Sequence variants of a minibinder against flagellar protein FlgN

The target was the flagellar protein FlgN from Gammaproteobacteria.

Target sequence: MELAQLARAFAATVQASLHGLQTLEPVLQRERSALSGRDPDSLNAVVRDKLAELKALEPSIKARDRLLATLGLQSGIEGGDLLVERIGDASLAADWSQLTELASRVADLNDQNAQLANQGQRATRAALGILTGRPTSDDTYAGLRRRATSAAQHTLGRV

Starting minibinder sequence: NHVLPFPVLGRLIRKWLRLRRKIREEGGSDEEKAELERLYKLLETQVIKVIEKYKKQRRSSKEFRRIVLGIVDDDD

Structure prediction before any mutation:
């Protein structure tokens, strides 16, 4: 494959990934708002949108990793850095830097949202403990249902 | 399939707790006992739905990491 053809193919994957991340960032901000806003139903819609945008993003990442693999380069940032240096196009290097910087920023936002969700989950488990009259643990969903059923019988005075 | 807003769920939990205490300490009518059971079933259903929504969010955050770390993370 000629260097010019390779550079165009790689640049196309960078642009596609960049557009995908630019679409994802406001979705993650909506997720943060839903997690903070005390309305669990809005979270469902945001999570659905997030997963759809992730599915749309992934092909560009895989296409770029395939290009790197055909050249014997590592996937991800290490192989991308080497290929960008080999091509030597300043515009491509700038776009690659923009992509990696945005990816880091949205990864941080995703981690922050996961922390908020863990807090909400702990609060919900505490509420379940009040209803059931039993301590809850990090058990599976099935375990929580079994405990809730038992507590309902206890709460109502059933034998 | 809708989950009640958290302030509404909070008010219903407090109502359930007050009614349960009244029944335990003072005795309850058949109507009061039926209301306690109704509130418990509603609240149990709602808590399970909230847990499911957080489970979906957790799965989405793991999928996000798997995909996006493919851009920035070279540990593999």
């Amino acid at each position: 494959m000629e260097l010019a053809q390779l550079a165009r193919a790689f640049a196309a994957t960078v642009q596609a990934s960049l557009h995908g991340l630019q679409t994802l960032e406001p979705v993650l901000q909506r997720e943060r708002s839903a997690l903070s806003g005390r309305d669990p139903d809005s979270l469902n819609a945001v999570v659905r949108d997030k997963l759809a945008e992730l599915k749309a993003l992934e092909p560009s990442i895989k296409a770029r990793d395939r290009l790197l693999a055909t050249l014997g380069l590592q996937s991800g940032i290490e192989g991308g850095d080497l290929l960008v240096e080999r091509i030597g196009d300043a515009s491509l290097a700038a776009d690659w830097s923009q992509l990696t910087e945005l990816a880091s920023r949205v990864a941080d936002l995703n981690d922050q949202n996961a922390q908020l969700a863990n807090q909400g989950q702990r609060a919900t488990r505490a509420a379940l403990g009040i209803l059931t009259g039993r301590p809850t643990s990090d058990d599976t969903y099935a375990g929580l249902r079994r405990r809730a059923t038992s507590a309902a019988q206890h709460t109502l005075g059933r034998v | 399939n809708h989950v009640l807003p958290f302030p509404v769920l909070g008010r219903l939990i407090r109502k359930w707790l007050r009614l349960r205490r009244k029944i335990r300490e003072e005795g309850g009518s058949d109507e009061e006992k039926a209301e306690l059971e109704r509130l418990y079933k509603l609240l149990e259903t709602q808590v399970i739905k909230v847990i499911e929504k957080y489970k979906k969010q957790r799965r989405s955050s793991k999928e996000f990491r798997r995909i996006v770390l493919g851009i920035v993370d070279d540990d593999d």

All structures, and the effect of every change on binding, were computed rather than measured.

The D74R variant was predicted to bind about as well as the starting design, which remained the incumbent, or best design so far. In the binder's C-terminal loop, D74 had lain against the like-charged target residue E78. Arginine removed that pairing but found no lasting partner, suggesting that charge at this position mattered little.

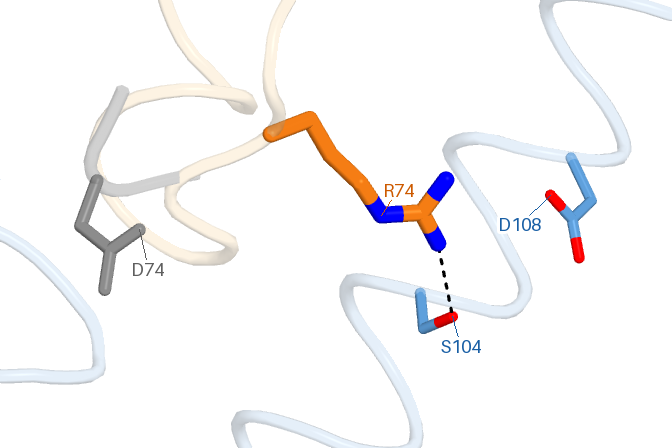
Close-up of D74R with the earlier binder laid onto the new pose, showing the old side chain in gray, the new one in orange and target S104 and D108 in blue. Throughout, dashed lines are the polar contacts of just the one model drawn; a bond that most other predictions lack is treated as absent in the text.

With L17P, predicted binding came out far weaker than for the incumbent. L17, in the first helix, had rested on target I130, whereas the proline met target L131 in a shifted pose. Binder H2 and V3 lost their hydrogen bonds to target D41, and binder F6 lost its backbone bond to target R38. Proline cannot donate a helical hydrogen bond, so a distorted helix may have displaced these distant contacts.

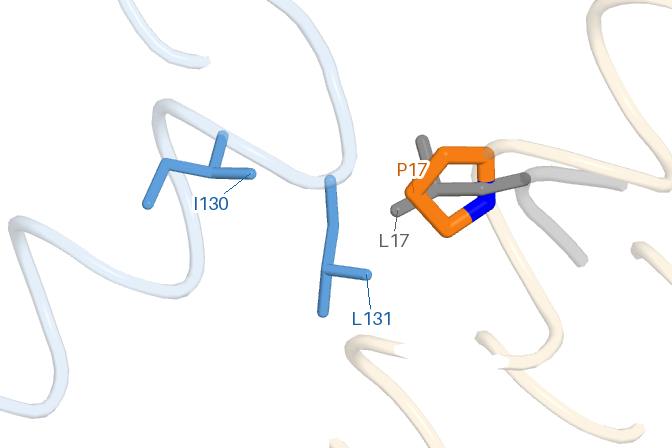
Close-up of L17P with target I130 and L131.

Computed affinity following F6L turned out higher, and this variant became the incumbent. Like the phenylalanine, the leucine in the first helix lay against target R38 and P40 and shared a backbone hydrogen bond with R38. Elsewhere, binder I51 gained contact with target L128. The smaller side chain may have let the binder settle more closely, although the unchanged local contacts did not explain the gain.

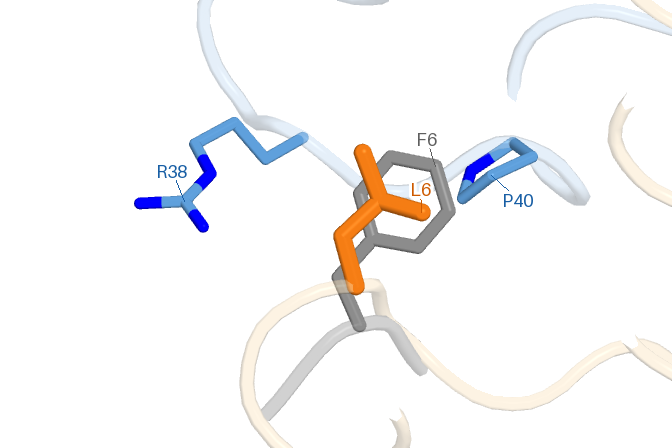
Close-up of F6L with target R38 and P40.

The variant carrying Y54S and R58Q was predicted to bind less well than the incumbent. In the second helix, Y54 had spanned target L35, L43, A117, G120 and Q121, while serine only grazed Q121. Glutamine at position 58 preserved the arginine's hydrogen bond to Q121. Loss of the ring's broad packing was therefore the likelier cause, though neither change was tested alone.

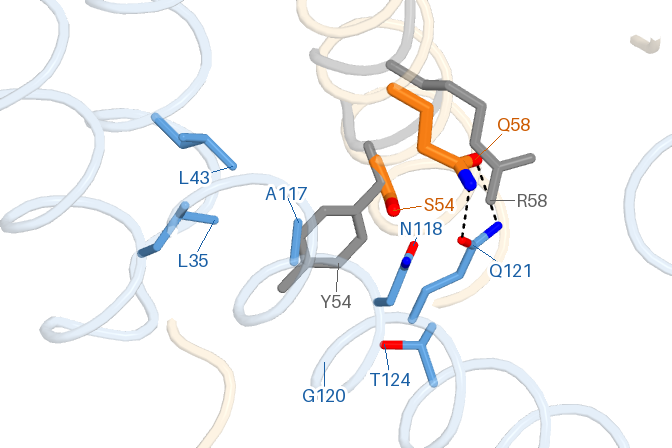
Close-up of Y54S and R58Q with target L35, L43, A117, N118, G120, Q121 and T124.

With I13F, modelled binding came out far weaker than for the incumbent. I13, in the first helix, had made only glancing contact with target A127. The variant could not be placed reliably on the target, so there were no trustworthy contacts to show what the larger ring did.

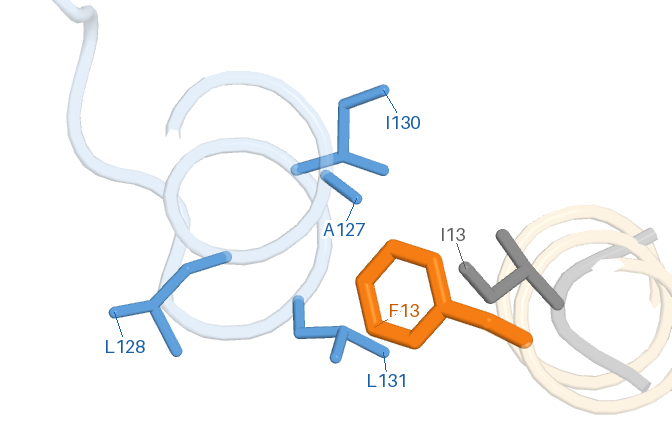
Close-up of I13F, with the variant laid onto the earlier design's pose beside target A127, L128, I130 and L131.

Predicted affinity fell following W16G and F64Y. Glycine removed the first-helix tryptophan's contact with target L131. In the second helix, tyrosine kept the phenylalanine's contacts with target L24, L54, V106, A107 and N110 and added hydrogen bonds to the backbone of target A103 and A107. The cost could have come from the missing indole, a helix loosened by glycine or a hydroxyl in a largely nonpolar pocket.

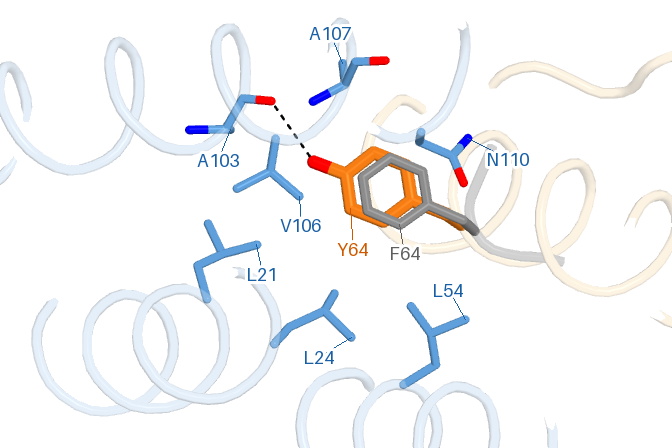
Close-up of F64Y with target L21, L24, L54, A103, V106, A107 and N110.

The K53I variant was predicted to bind better, and the change joined F6L in the incumbent. K53, in the second helix, had touched target P40 and formed a salt bridge with target D41. Isoleucine gave up the bridge, kept P40 and reached target L43 and N44, while binder Y54 and Q57 shed some packing. A branched nonpolar side chain apparently suited this patch better, perhaps because water competes with an ion pair but favors the burial of proline and leucine.

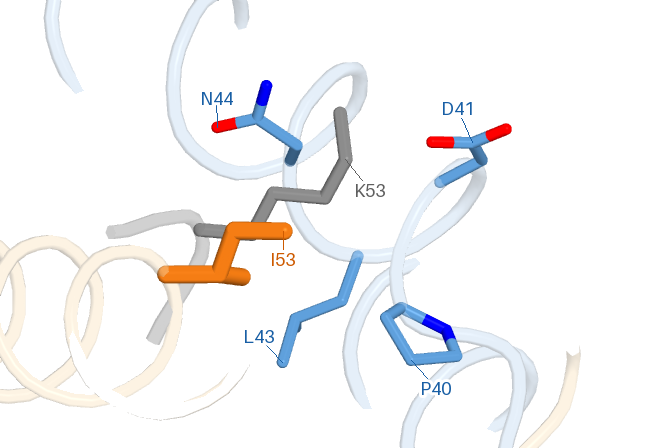
Close-up of K53I with target P40, D41, L43 and N44.

With I13F, now in the presence of K53I, computed binding came out about equal to that of the incumbent, which was retained. Where isoleucine had skimmed target A127, I130 and L131, the ring lay against all three and reached target A152, Q153 and L156. The extra contacts brought no advantage, and the contrast with the earlier I13F variant suggested that tolerance of the ring depended on the rest of the binder.

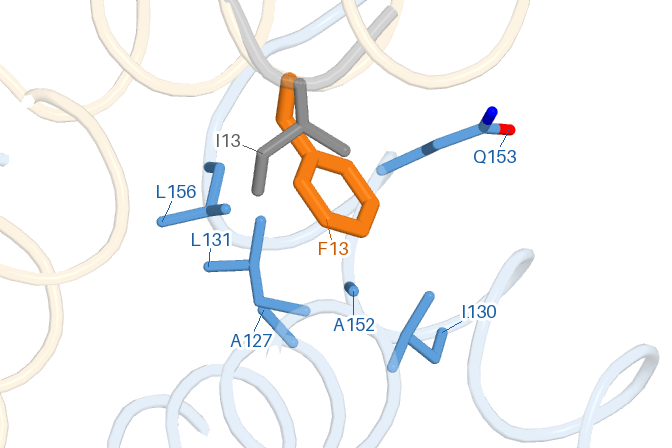
Close-up of I13F with target A127, I130, L131, A152, Q153 and L156.

Modelled affinity following K33R and Y54F, both in the second helix, was essentially unchanged, and neither was kept. K33 had rested on target V159, whereas arginine merely brushed target T155. Phenylalanine matched the tyrosine's contacts with target L43, A117, G120 and Q121, implying that the ring mattered more than its hydroxyl.

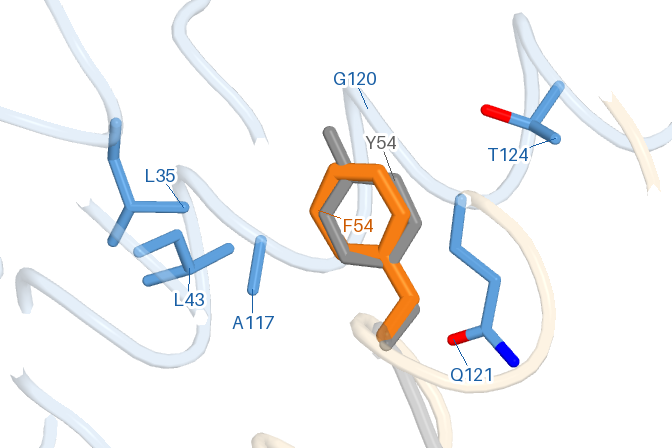
Close-up of Y54F with target L35, L43, A117, G120, Q121 and T124.

The variant combining I13F and V47F was predicted to bind better, and both changes entered the incumbent. F13 sat against target A127 and I130, which isoleucine had only grazed. In the second helix, binder V47 had touched target L128 and L131, and phenylalanine extended this to target T124 and A127. Because I13F alone had been neutral in this background, the gain probably came from F47 covering more of this largely nonpolar surface, though it may have needed F13 to do so.

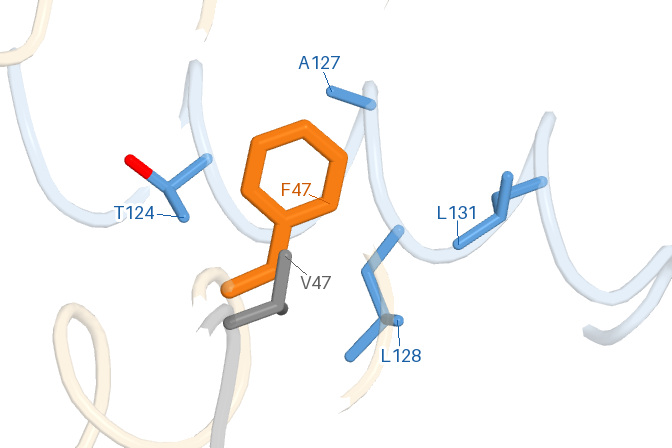
Close-up of V47F with target T124, A127, L128 and L131.

With Y54F alone, predicted binding came out level with the incumbent, so tyrosine stayed. Either ring lay across target L43, A117, G120 and Q121, again suggesting a dispensable hydroxyl. New contacts from binder L6, P7 and L17 to the target's C-terminal end gave no evident benefit.

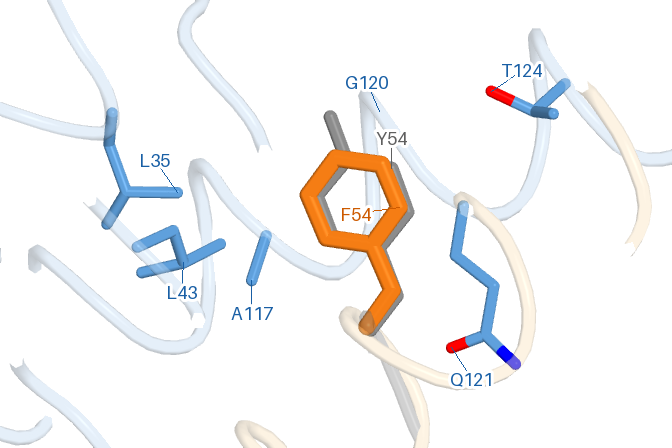
Close-up of Y54F with target L35, L43, A117, G120, Q121 and T124.

Computed affinity following P7E and I53Q turned out much lower. P7, in the first helix, had leaned on target R38, and I53 had covered target P40, L43 and N44. The binder now adopted a different pose, in which the glutamate scarcely reached target D41 and the glutamine had no stable partner. Lost nonpolar packing and an added negative charge near D41 were both plausible causes and could not be separated.

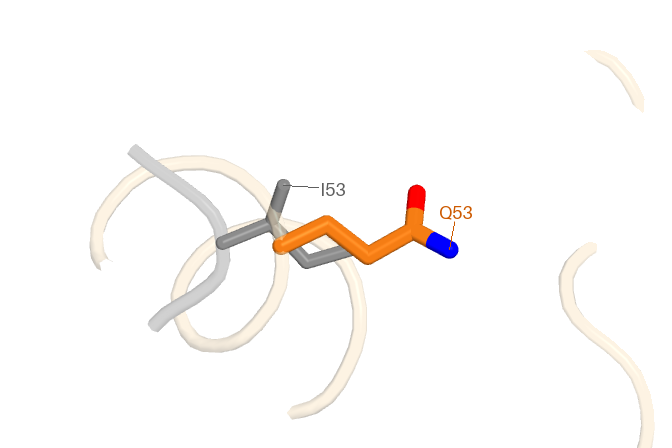
Close-up of I53Q with the earlier binder laid onto the new pose and no target residue near enough to be drawn.

The variant with V3R and S60W was predicted to bind worse than the incumbent. In the N-terminal loop, V3 had touched target P40 and made a backbone hydrogen bond to target D41, whereas arginine only brushed target N44. In the second helix, S60 had hydrogen-bonded to target K50 and touched target L51. Tryptophan bonded to the K50 backbone and reached target L24, L28 and L54, but binder Q57 lost its hydrogen bond to target E31. Either a released loop or crowding by the indole might have outweighed the added packing.

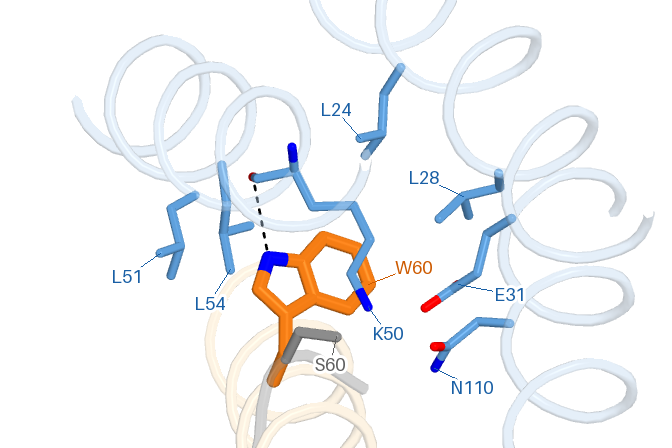
Close-up of S60W with target L24, L28, E31, K50, L51, L54 and N110.

With E44K and Y54F, modelled binding came out about the same, and the incumbent stood. E44, in the second helix, had lightly touched target L128, L131 and T132, and lysine settled against T132. F54 again reproduced the tyrosine's packing. The charge reversal was probably tolerated because these neighbors were uncharged.

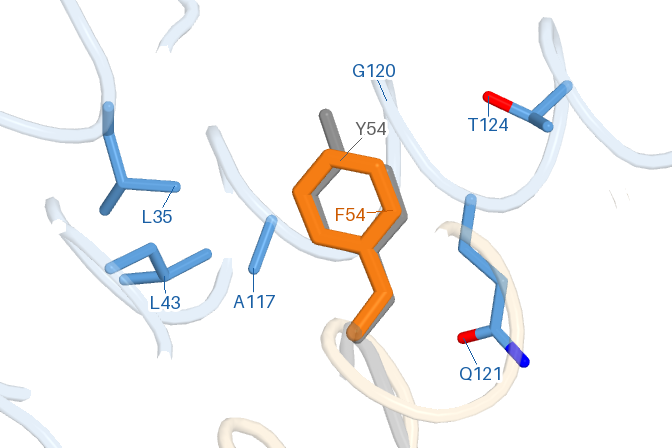
Close-up of Y54F with target L35, L43, A117, G120, Q121 and T124.

Predicted affinity following F64A was about unchanged, and the change was not adopted. The ring had contacted target L24, L54, V106, A107 and N110, of which alanine kept only L54. Binder I67 gained contact with target L57, and binder V68 moved from target L21 to A103 and V106. This repacking may have compensated, or the ring may have contributed less than its contacts implied.

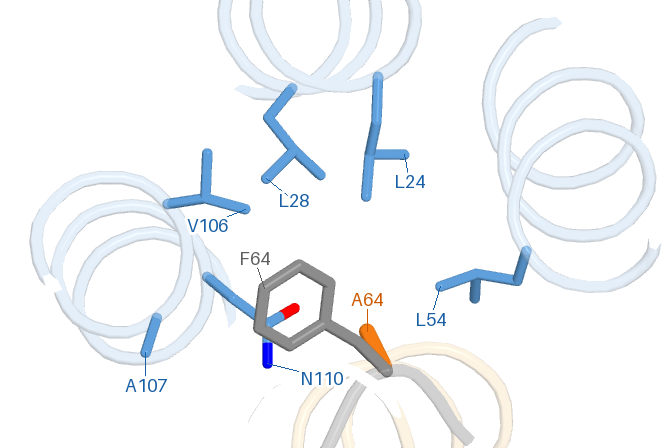
Close-up of F64A with target L24, L28, L54, V106, A107 and N110.

The Q57E variant was predicted to bind far worse than the incumbent. Q57, in the second helix, had hydrogen-bonded to target E31 and nestled against target V47 and A117. Glutamate only grazed target V47 and L51 in a shifted pose. Although similar in shape, it lacks the amide's hydrogen-bond donor, and its negative charge was probably repelled by E31.

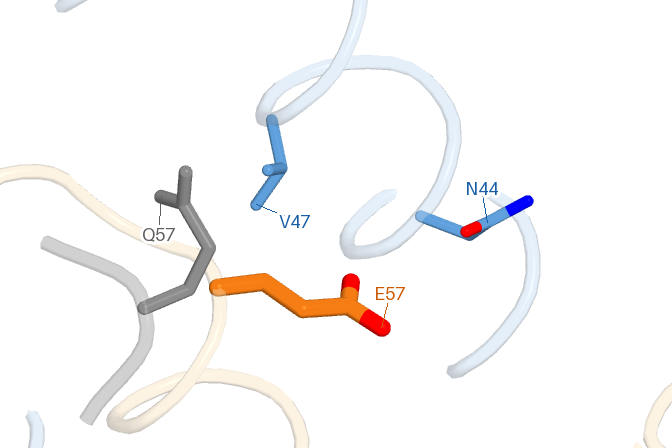
Close-up of Q57E, with the earlier binder laid onto the new pose beside target N44 and V47.

With V68L, computed binding came out close to that of the incumbent, which was kept. Near the end of the second helix, valine had touched target L21, and leucine also reached target L57. Binder L69 meanwhile lost contact with target A107, so the longer side chain may simply have redistributed the packing.

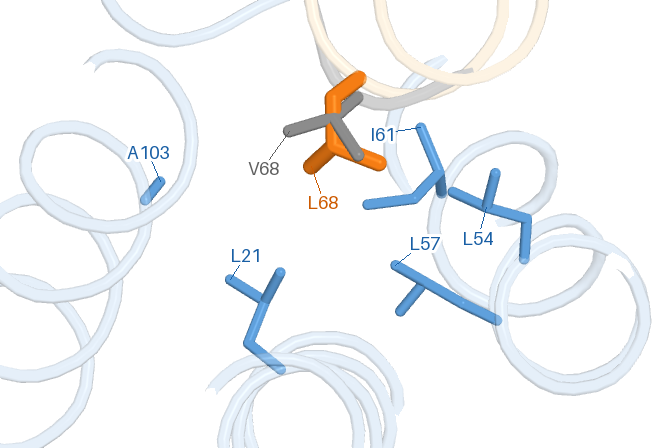
Close-up of V68L with target L21, L54, L57, I61 and A103.

Modelled affinity following N1H and K41W turned out far lower. At the binder's N-terminus, histidine lost the asparagine's faint contact with target D41. K41, in the second helix, had lacked a regular partner, whereas tryptophan lay against target L128 and L131. The pose shifted, and binder V3 and L6 lost their backbone hydrogen bonds to target D41 and R38. The indole may have drawn the binder out of position, although a role for N1H could not be excluded.

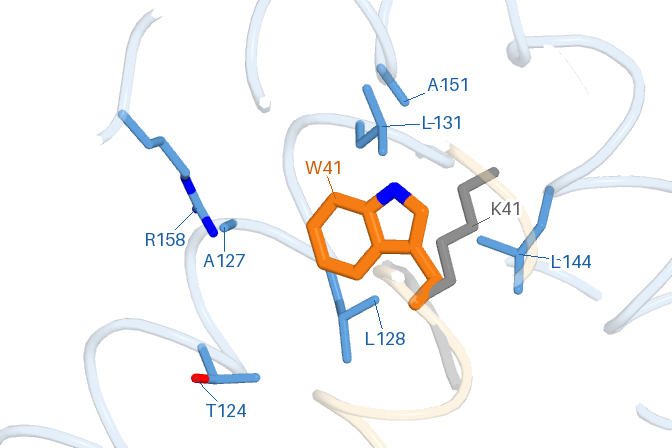
Close-up of K41W, with the earlier binder laid onto the new pose beside target T124, A127, L128, L131, L144, A151 and R158.

The best design overall carried F6L, I13F, V47F and K53I. It was predicted to bind far better than the starting design, with a confidently modelled interface.

Final minibinder sequence: NHVLPLPVLGRLFRKWLRLRRKIREEGGSDEEKAELERLYKLLETQFIKVIEIYKKQRRSSKEFRRIVLGIVDDDD

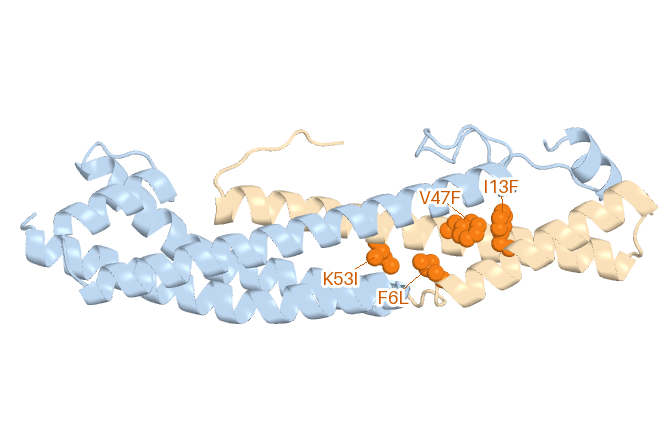
The whole final complex, with the target in pale blue, the binder in pale orange and the side chains that differ from the start as orange spheres.

Taken together, the predictions favored a binder whose second helix carried most of the interface. They preferred phenylalanine at position 47, alongside F13, for the target surface from T124 to L131, a branched nonpolar residue at 53 for target P40 and L43, an aromatic ring at 54 for target A117 to Q121, and a neutral amide at 57 for target E31. Nearer the N-terminus, they favored leucine at 6 and intact backbone hydrogen bonds to target R38 and D41. Binder positions 44 and 74 tolerated charge reversal, 64 accepted alanine and 68 accepted leucine. The predictions argued against proline at 17 and an acidic residue at 57. Less certainly, because these changes came in pairs, they also argued against glutamine at 53, serine at 54, glycine at 16 and tryptophan at 41 or 60, where added contacts coincided with the loss of existing hydrogen bonds.